# Designing an antibody Fv against an ArsR/SmtB family transcription factor

The target is an ArsR/SmtB family transcription factor from Bacillaceae, or possibly one domain of it.

Target sequence: MYMQIERFNDGAEVLKVLAHPTRIALVNFMIEKGPVNVTTLYEAFGMPQSTISQHLSRLKSVKIVSGTRRGLEIYYEVKDKRVENILNAVVSA

The site comprises the helical residues Phe29, Tyr42, Glu43, Ala44 and Phe45, the loop Gly46, Met47 and Pro48, and the helical residues Gln49, Ser50, Thr51 and Gln54.

Starting Fv: VH: EVQLQQSGPELVKPGASVKISCKASGYDFTKHALHWVKQSHGKSLEWVGYTSPKVNFIGYNQKFKSKATLTLDNSSRTAYMELRSLTSEDSAVYYCVRSNIRKGSNYIAYWGQGTTLTVSS VL: DIKMTQSPSSMYASLGERVTITCKASQGIDNELSWFQQKPGKSPKTLIYRASYLDDGVPSRFSGSGSGQDYSLTISSLEYEDMGIYYCLQNYDFPLTFGAGTKLELK

In silico complex, binder last:
Amino acid sequence: MYMQIERFNDGAEVLKVLAHPTRIALVNFMIEKGPVNVTTLYEAFGMPQSTISQHLSRLKSVKIVSGTRRGLEIYYEVKDKRVENILNAVVSA
Amino acid sequence: EVQLQQSGPELVKPGASVKISCKASGYDFTKHALHWVKQSHGKSLEWVGYTSPKVNFIGYNQKFKSKATLTLDNSSRTAYMELRSLTSEDSAVYYCVRSNIRKGSNYIAYWGQGTTLTVSS
Amino acid sequence: DIKMTQSPSSMYASLGERVTITCKASQGIDNELSWFQQKPGKSPKTLIYRASYLDDGVPSRFSGSGSGQDYSLTISSLEYEDMGIYYCLQNYDFPLTFGAGTKLELK
């Protein structure tokens, strides 16, 4: 019996992207509120739009979140079902 | 009307700490970020960081990360900035500033009266 | 960090004169730029947000323009009360960064 290390690649990338307090906060907010647009996020967090967009891009690149176009806006939501369990394990209320 | 009332001037010795307060009124405290800005020598402006009460988030300019601690007290509608290990380079006027959200922009808009900090040996 | 280069550092102008102050960002900031006025002994006052919109209570002689990296504040006809220091600020990306200021004085 041997372990294939490459089986851990996807999980490692998810953990690497989540290793940022802003990205953890954004994911937690989207889990609680459901699908939200970029405007709702940067208004709620008091951050520049480009800062929020950069974090969303990183979360999207490892499929933690996905965007769905609704009219002229894109709504983001958490798609990786493992992430809520990860946050429950590492985030104290 | 929006009002930001800051605590009074501080004269302190090097090495000490100071906690500057900013009491907000005239709006829903939980809906707007509060920023802190340092004005050195009557001109040079630097962003210290901000707090977002809605999501209880705190962000710092990396330059000030080891110098400043930002906190909120939602029940008293007051923001605080603690500055520690004070040196003469920390002597400045410090402003709290409320953000505003208009036309998709989140910008700093309403300035407090400022708090003068003098650090002298 | 986005550097904001403000010009001129100081200037003299006559009452009624058209005054223009510029800011250049080290990268595009998508019109996320504000202008402030600070009179002696006073807190800064927001004039312009999102490059071109007047904040509440700001006289219409003030206007903002620009895009990308290049932005301007214009006072169409200078009044005595307009003396002070003017700053730009980008709110496109953290950290928020200010221009060095332009001191506006009467001739």
């Amino acid at each position: 019996m041997y372990m294939q290390i490459e089986r851990f690649n996807d999980g490692a990338e998810v953990l690497k992207v989540l290793a940022h307090p802003t990205r953890i906060a954004l994911v937690n907010f989207m889990i609680e509120k459901g699908p939200v647009n970029v405007t709702t996020l940067y208004e709620a967090f008091g951050m520049p739009q480009s800062t929020i967009s950069q974090h969303l891009s990183r979360l999207k690149s490892v499929k933690i979140v996905s965007g769905t176009r609704r009219g002229l806006e894109i709504y983001y939501e958490v798609k990786d079902k493992r992430v809520e369990n990860i946050l429950n394990a590492v985030v104290s209320a | 009307e929006v009002q930001l009332q800051q605590s009074g001037p501080e004269l302190v010795k090097p090495g000490a700490s100071v906690k500057i307060s900013c009491k907000a009124s005239g709006y829903d405290f939980t809906k707007h970020a509060l920023h802190w800005v340092k004005q050195s020598h009557g001109k040079s402006l630097e962003w210290v960081g901000y707090t977002s009460p809605k999501v209880n988030f705190i962000g710092y300019n990396q330059k000030f990360k080891s110098k400043a601690t930002l906190t909120l007290d939602n029940s008293s509608r007051t923001a605080y900035m603690e500055l520690r290990s004070l040196t003469s380079e920390d002597s400045a006027v410090y402003y709290c500033v409320r953000s505003n959200i208009r036309k998709g922009s989140n910008y700093i808009a309403y300035w407090g009266q400022g708090t003068t900090l003098t650090v002298s040996s | 960090d986005i550097k904001m280069t403000q010009s001129p550092s100081s200037m003299y102008a006559s009452l009624g004169e058209r005054v223009t102050i510029t800011c250049k960002a080290s990268q595009g900031i998508d019109n996320e730029l504000s202008w402030f006025q600070q009179k002696p002994g006073k807190s800064p006052k927001t004039l312009i947000y999102r490059a071109s919109y007047l904040d509440d209570g700001v006289p219409s002689r003030f206007s903002g323009s620009g895009s990308g990296q290049d932005y301007s504040l214009t006072i169409s006809s200078l009044e005595y009360e307009d003396m002070g220091i003017y700053y730009c600020l980008q709110n496109y990306d953290f950290p928020l960064t200010f221009g060095a200021g332009t001191k506006l004085e009467l001739k």

Binder residues are marked HC (heavy chain) or LC (light chain), and unmarked residues belong to the target. Numbering is sequential along each chain. All structures and binding effects described here are predicted by computation, not measured. Each mutant is made from and compared with the baseline, the best design so far.

## 1. HC N56G and HC G104K

Problem: What happens when CDR-H2 gains a glycine and CDR-H3 trades one for lysine?

Solution: HC N56G with HC G104K is predicted to bind better and becomes the baseline. HC Gly104 only grazes Tyr42, whereas HC Lys104 rests against Gln49 and forms a backbone-to-backbone hydrogen bond with it, which may anchor the loop. HC position 56 has no steady contact before or after, but could still influence loop shape.

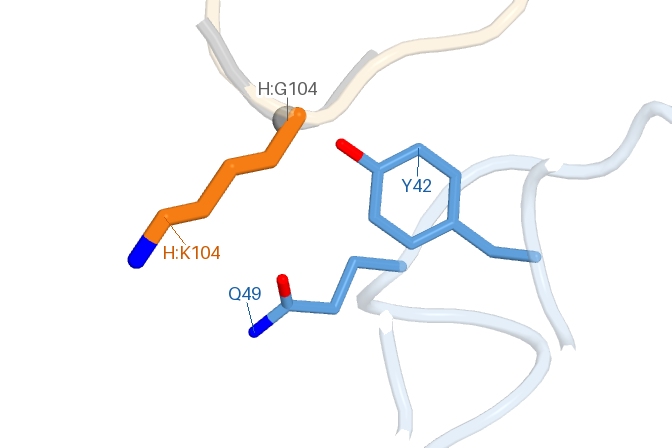
HC G104K near Tyr42 and Gln49, with the old binder overlaid on the new pose (old side chain gray, new orange, target residues blue). Each close-up shows one of several predicted models, with close polar atoms joined by dashes; the discussion ignores those that don't recur across predictions.

## 2. LC D30S and LC N91W

Problem: How does the light chain take a small serine and a bulky tryptophan?

Solution: LC D30S with LC N91W ranks far lower. LC Ser30 loses a faint contact with Ser50, and LC Trp91 merely brushes Pro48, as the asparagine does. CDR-H2 gains some packing, but hydrogen bonds from HC Lys104 to Gln49 and HC Asn106 to Tyr42 disappear, suggesting that CDR-H3 is displaced.

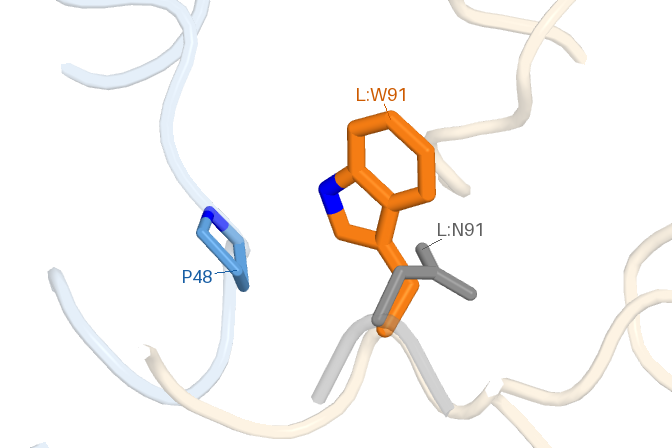
LC N91W beside Pro48, with the old binder overlaid on the new pose.

## 3. HC I101R and LC Y92K

Problem: What do two positive side chains do at this interface?

Solution: HC I101R with LC Y92K ranks about the same, so the baseline stays. HC Arg101 lies more fully against Tyr42 and Glu43 than isoleucine does. LC Lys92 keeps the tyrosine's hydrogen bonds to Thr51 and Gln54, which may explain why little changes.

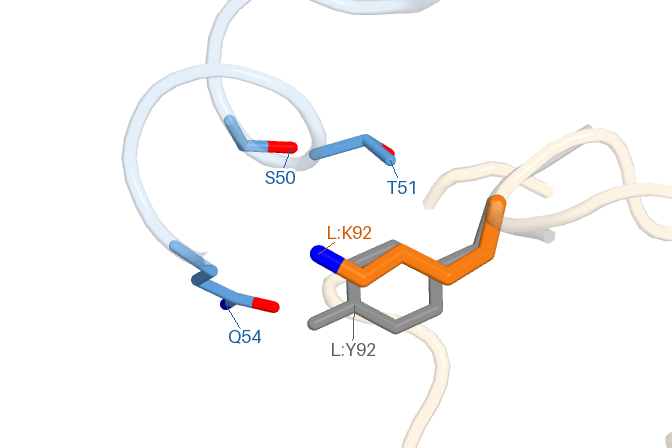
LC Y92K with Ser50, Thr51 and Gln54.

## 4. HC K54H and HC S105T

Problem: What follows from adding a ring to CDR-H2 and a methyl group to CDR-H3?

Solution: HC K54H with HC S105T is a poorer predicted binder. HC His54 keeps the contact with Ala44 and adds Phe29, while HC Thr105 firms up a marginal contact with Pro48. These gains do not explain the result.

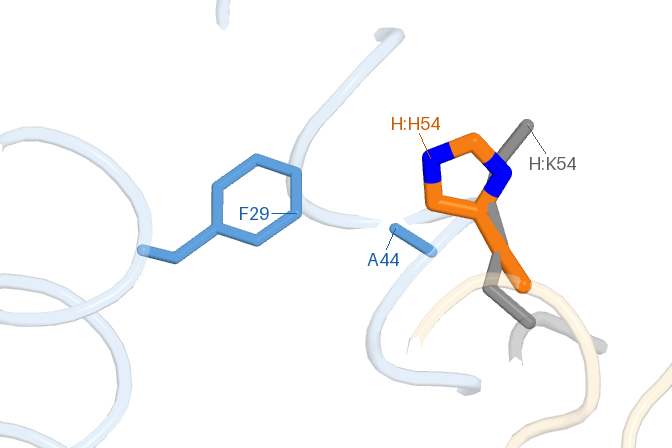
HC K54H with Phe29 and Ala44.

## 5. HC N106E and LC N91H

Problem: Can glutamate and histidine stand in for two asparagines near the target's loop?

Solution: HC N106E with LC N91H is predicted to bind far worse. In the baseline, HC Asn106 hydrogen-bonds to the backbone of Tyr42 and Met47, and LC Asn91 skims Pro48. The mutant cannot be placed reliably, so its contacts are unknown. One possible cause is that glutamate, unlike asparagine, cannot donate a side-chain hydrogen bond to a backbone carbonyl.

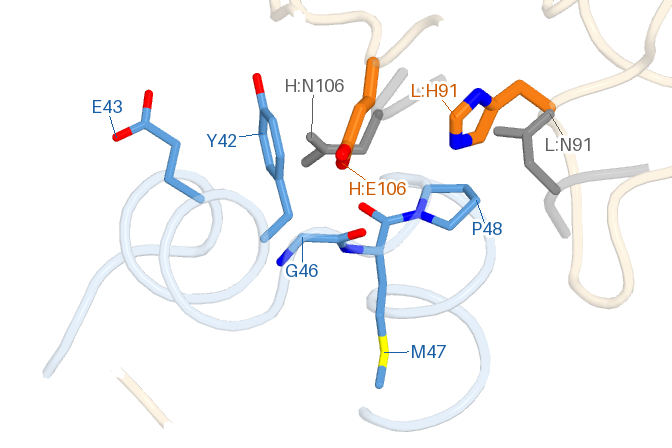
HC N106E and LC N91H with Tyr42, Gly46, Met47 and Pro48.

## 6. HC N106Y and LC D30S

Problem: How does an aromatic ring fare against that loop, alongside a serine in CDR-L1?

Solution: HC N106Y with LC D30S ranks far lower. HC Tyr106 covers Gly46 through Pro48 and bonds to the Gly46 backbone, but lacks the asparagine's bonds to Tyr42 and Met47. HC Lys104 also leaves Gln49, perhaps because the ring needs more room. LC Ser30 again makes no steady contact.

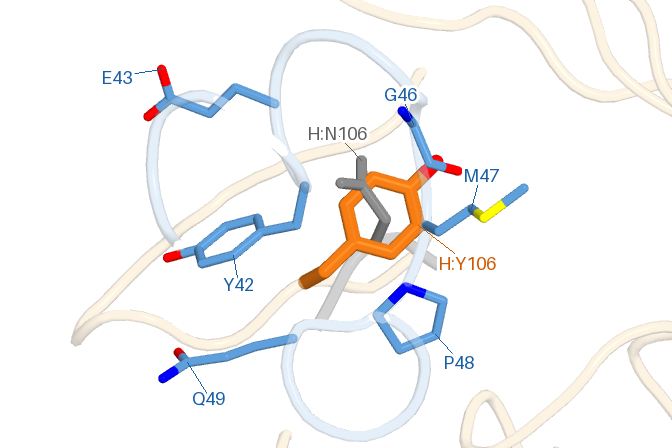
HC N106Y with Tyr42, Glu43 and Gly46 through Gln49.

## 7. LC Y92E and LC F94G

Problem: What if CDR-L3 exchanges two rings for glutamate and glycine?

Solution: Together, LC Y92E and LC F94G are predicted to impair binding. LC Glu92 hydrogen-bonds to Ser50 and Thr51 but gives up Gln54, and LC Gly94 cannot replace the phenylalanine's packing against Met47. The new polar bonds may not repay the lost hydrophobic contact.

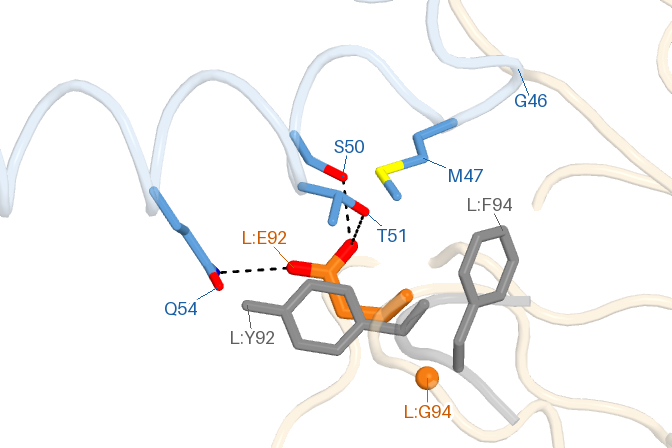
LC Y92E and LC F94G with Met47, Ser50, Thr51 and Gln54.

## 8. HC S52A and LC Y92F

Problem: What is the effect of removing one hydroxyl from each chain?

Solution: HC S52A with LC Y92F ranks higher, and both mutations join the baseline. LC Phe92 keeps its backbone bond to Thr51 and trades the hydrogen bond to Gln54 for packing against Ser50 and Gln54. HC Ala52 touches Phe45 more lightly than serine does. Having fewer hydroxyls to strip of water may help, though neither mutation is tested alone.

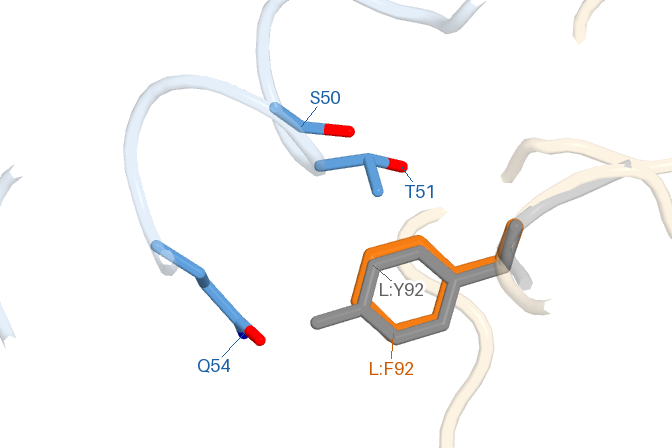
LC Y92F with Ser50, Thr51 and Gln54.

## 9. HC K104G and HC N106M

Problem: How does CDR-H3 behave with its glycine restored and a methionine nearby?

Solution: HC K104G with HC N106M is a far poorer predicted binder. HC Gly104 bonds to Tyr42 instead of Gln49, and HC Met106 leans on Pro48 without the asparagine's hydrogen bonds. LC Asp93 gains bonds to Thr51 and Gln54, while LC Phe92 loses its bond to Thr51. The interface appears to rearrange once both CDR-H3 anchors go.

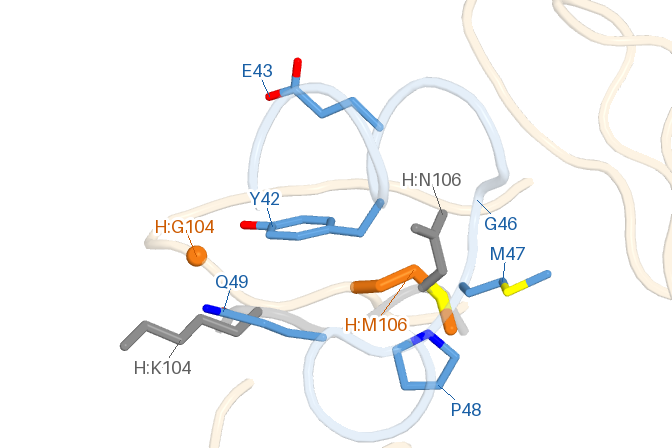
HC K104G and HC N106M with Tyr42, Glu43 and Gly46 through Gln49.

## 10. HC V55I and HC F57L

Problem: What comes of enlarging one hydrophobic side chain in CDR-H2 and shrinking another?

Solution: HC V55I with HC F57L is predicted to improve binding and becomes the baseline. HC Ile55 meets Phe29, Ala44 and Phe45, as valine does. HC Leu57 keeps Phe45 but not Ala25, and HC Lys54 leaves Ala44. The pair may fit this nonpolar patch more snugly, but the contacts alone do not explain the gain.

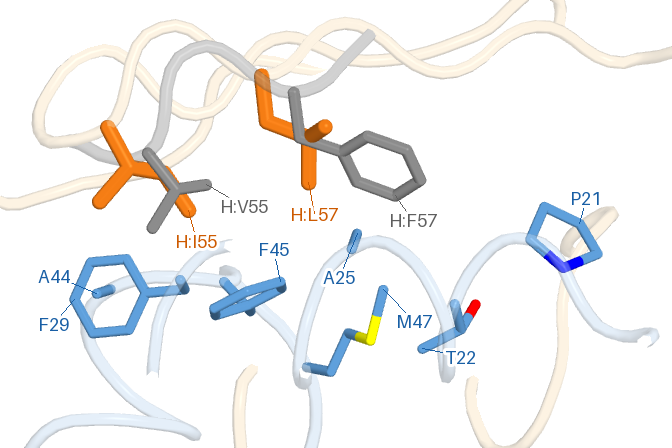
HC V55I and HC F57L with Ala25, Phe29, Ala44 and Phe45.

## 11. LC E32D and LC F92Y

Problem: Do a shorter acid and a restored hydroxyl make a difference?

Solution: LC E32D with LC F92Y is predicted to bind far worse. LC Asp32, one methylene shorter, no longer reaches Pro48. LC Tyr92 keeps Ser50 but loses Thr51 and Gln54, and HC Lys104 loses its bond to Gln49. Even conservative mutations seem able to shift how the Fv sits.

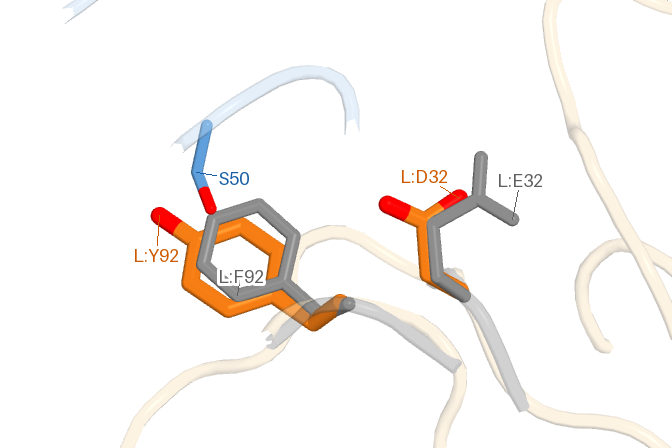
LC E32D and LC F92Y near Ser50, with the old binder overlaid on the new pose.

## 12. HC S105D and LC F92A

Problem: What happens with an acid in CDR-H3 and an alanine in CDR-L3?

Solution: The mutant carrying HC S105D and LC F92A ranks lower. LC Ala92 retains the backbone bond to Thr51 but not the ring's packing across Ser50, Thr51 and Gln54. HC Asp105, like serine, hardly meets the target. New contacts elsewhere with Pro48 and Ser50 apparently do not compensate.

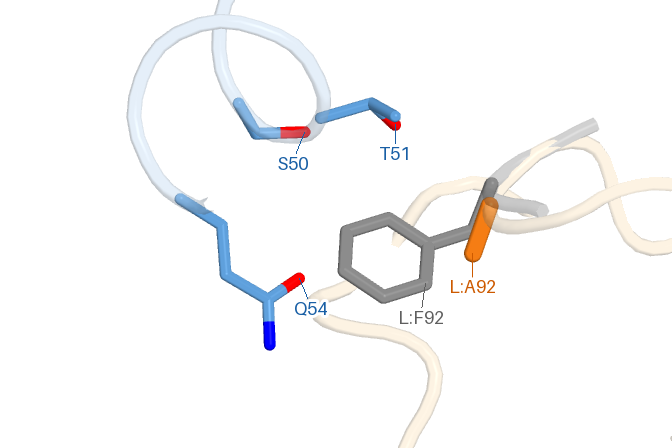
LC F92A with Ser50, Thr51 and Gln54.

## 13. HC I55L and HC L57P

Problem: How does CDR-H2 respond to a moved branch point and a proline?

Solution: HC I55L with HC L57P is predicted to bind worse. HC Leu55 loses the isoleucine's hold on Phe29, Ala44 and Phe45, although HC Pro57 still touches Phe45. HC Ile101 also leaves Glu43. Either leucine's shape or proline's constrained backbone could be responsible.

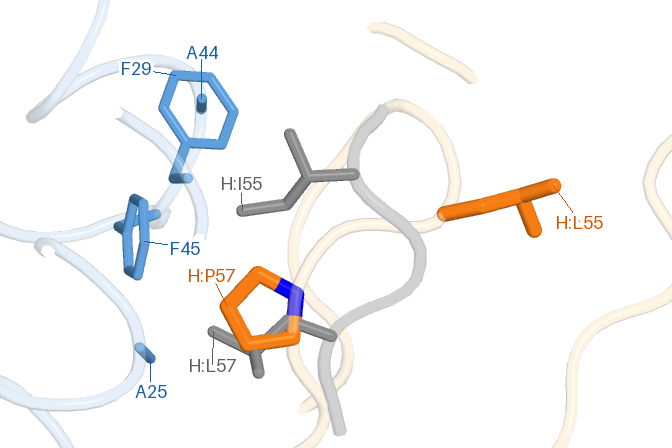
HC I55L and HC L57P with Ala25, Phe29, Ala44 and Phe45.

## 14. HC N106M and LC F92Y

Problem: How do this methionine and tyrosine fare together, with HC Lys104 and LC Glu32 in place?

Solution: HC N106M with LC F92Y ranks far lower. HC Met106 again trades the bonds to Tyr42 and Met47 for contact with Pro48, and the backbone bond at LC position 92 moves from Thr51 to Ser50. HC Lys104 loses its bond to Gln49 and LC Glu32 leaves Pro48, suggesting that these contacts depend on their neighbours.

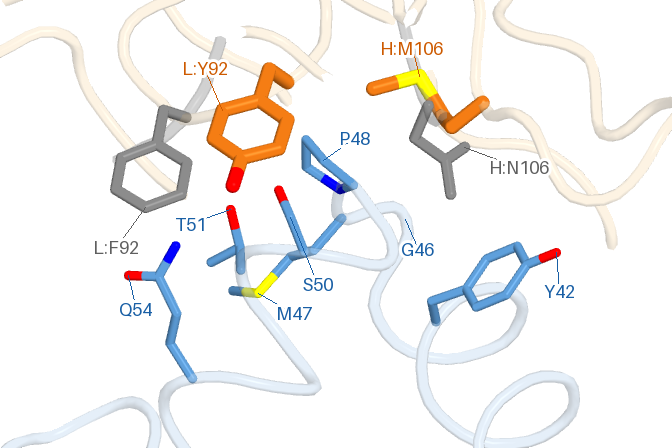
HC N106M and LC F92Y with Tyr42, Met47, Pro48, Ser50 and Thr51.

## 15. HC Y50G and HC K104W

Problem: What if CDR-H2 gives up a ring while CDR-H3 acquires one?

Solution: HC Y50G with HC K104W is predicted to impair binding greatly. HC Tyr50 bonds to the Phe45 backbone and lies against Gly46, whereas HC Gly50 does neither. HC Trp104 preserves the lysine's contacts with Gln49. The visible loss is thus at the tyrosine, though a cost from tryptophan cannot be excluded.

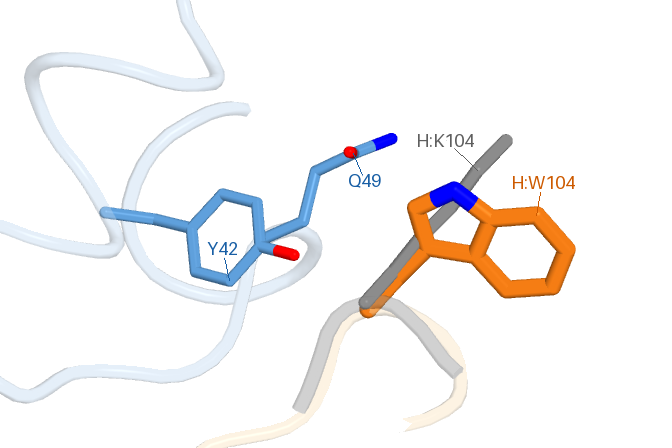
HC K104W with Tyr42 and Gln49.

## 16. HC Y50D and LC E32K

Problem: What results from adding one charge and reversing another around the target's loop?

Solution: HC Y50D with LC E32K is a far poorer predicted binder. No dependable bound arrangement emerges. The baseline residues meet Phase45, Gly46 and Pro48, an uncharged stretch that plausibly offers a short aspartate little in return for shedding water. The charge reversal may also contribute.

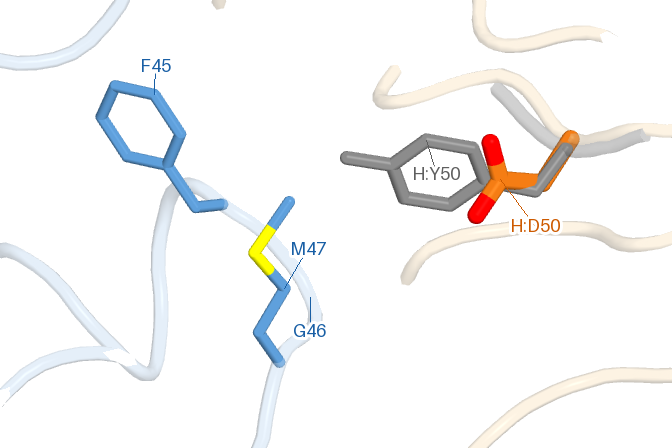
HC Y50D with Phe45, Gly46 and Met47, with the mutant overlaid on the baseline's pose.

## 17. HC I55F and HC N106L

Problem: How does the site receive a phenylalanine in CDR-H2 and a leucine in CDR-H3?

Solution: HC I55F with HC N106L is predicted to bind far worse. HC Phe55 keeps Phe29 and Ala44 but reaches Lys33 instead of Phe45. HC Leu106 resembles asparagine in shape, yet makes no hydrogen bonds and only grazes Gly46 and Pro48. This is consistent with a need for the amide group there.

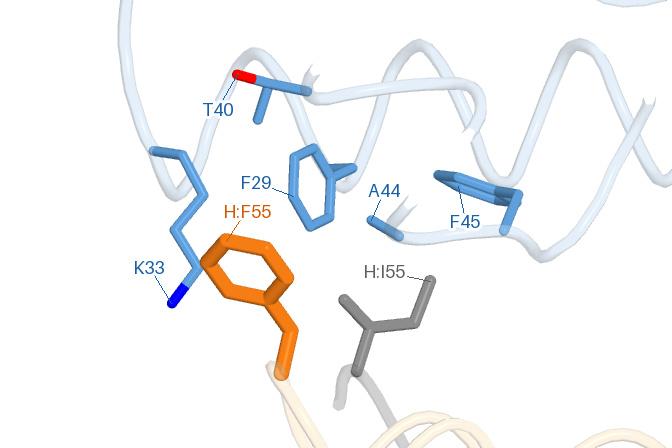
HC I55F with Phe29, Lys33, Ala44 and Phe45.

## The final design

The best design is mutant 10, which ranks far higher than the start. It carries HC S52A, HC V55I, HC N56G, HC F57L, HC G104K and LC Y92F.

Final Fv: VH: EVQLQQSGPELVKPGASVKISCKASGYDFTKHALHWVKQSHGKSLEWVGYTAPKIGLIGYNQKFKSKATLTLDNSSRTAYMELRSLTSEDSAVYYCVRSNIRKKSNYIAYWGQGTTLTVSS VL: DIKMTQSPSSMYASLGERVTITCKASQGIDNELSWFQQKPGKSPKTLIYRASYLDDGVPSRFSGSGSGQDYSLTISSLEYEDMGIYYCLQNFDFPLTFGAGTKLELK

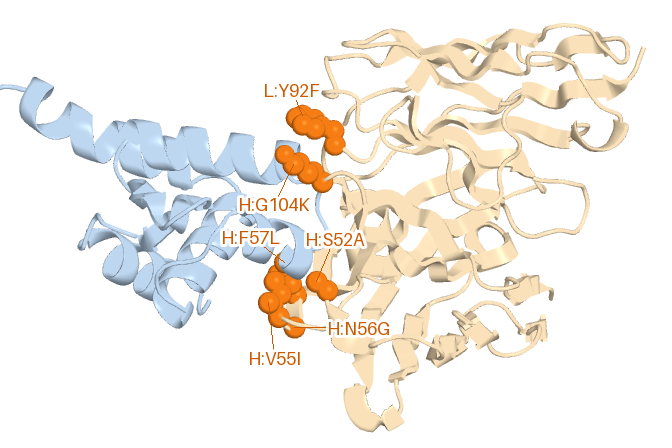
The final complex, with the target pale blue, the binder pale orange and side chains that differ from the start as orange spheres.

## What this target wants from a binder

Because the mutations come in pairs, preferences at single positions are inferences.

At the centre, the predictions favor hydrogen bonds to the target's backbone. HC Asn106 offers a compact amide to Tyr42 and Met47, HC Tyr50 bonds to Phase45 while covering Gly46, and every mutant replacing either ranks far lower. HC position 104 pairs its backbone with Gln49 as lysine or tryptophan, but not as glycine.

On the patch formed by Phe29, Ala44 and Phe45, they favor medium aliphatic side chains, HC Ile55 and HC Leu57. On the other flank, they favor LC Phe92 across Ser50, Thr51 and Gln54, LC Phe94 against Met47, and the reach of LC Glu32 to Pro48.

The predictions argue against acidic, aromatic or nonpolar replacements for HC Asn106, against stripping the rings from HC Tyr50 or LC Phe94, and against gaining packing elsewhere at the expense of the central backbone hydrogen bonds.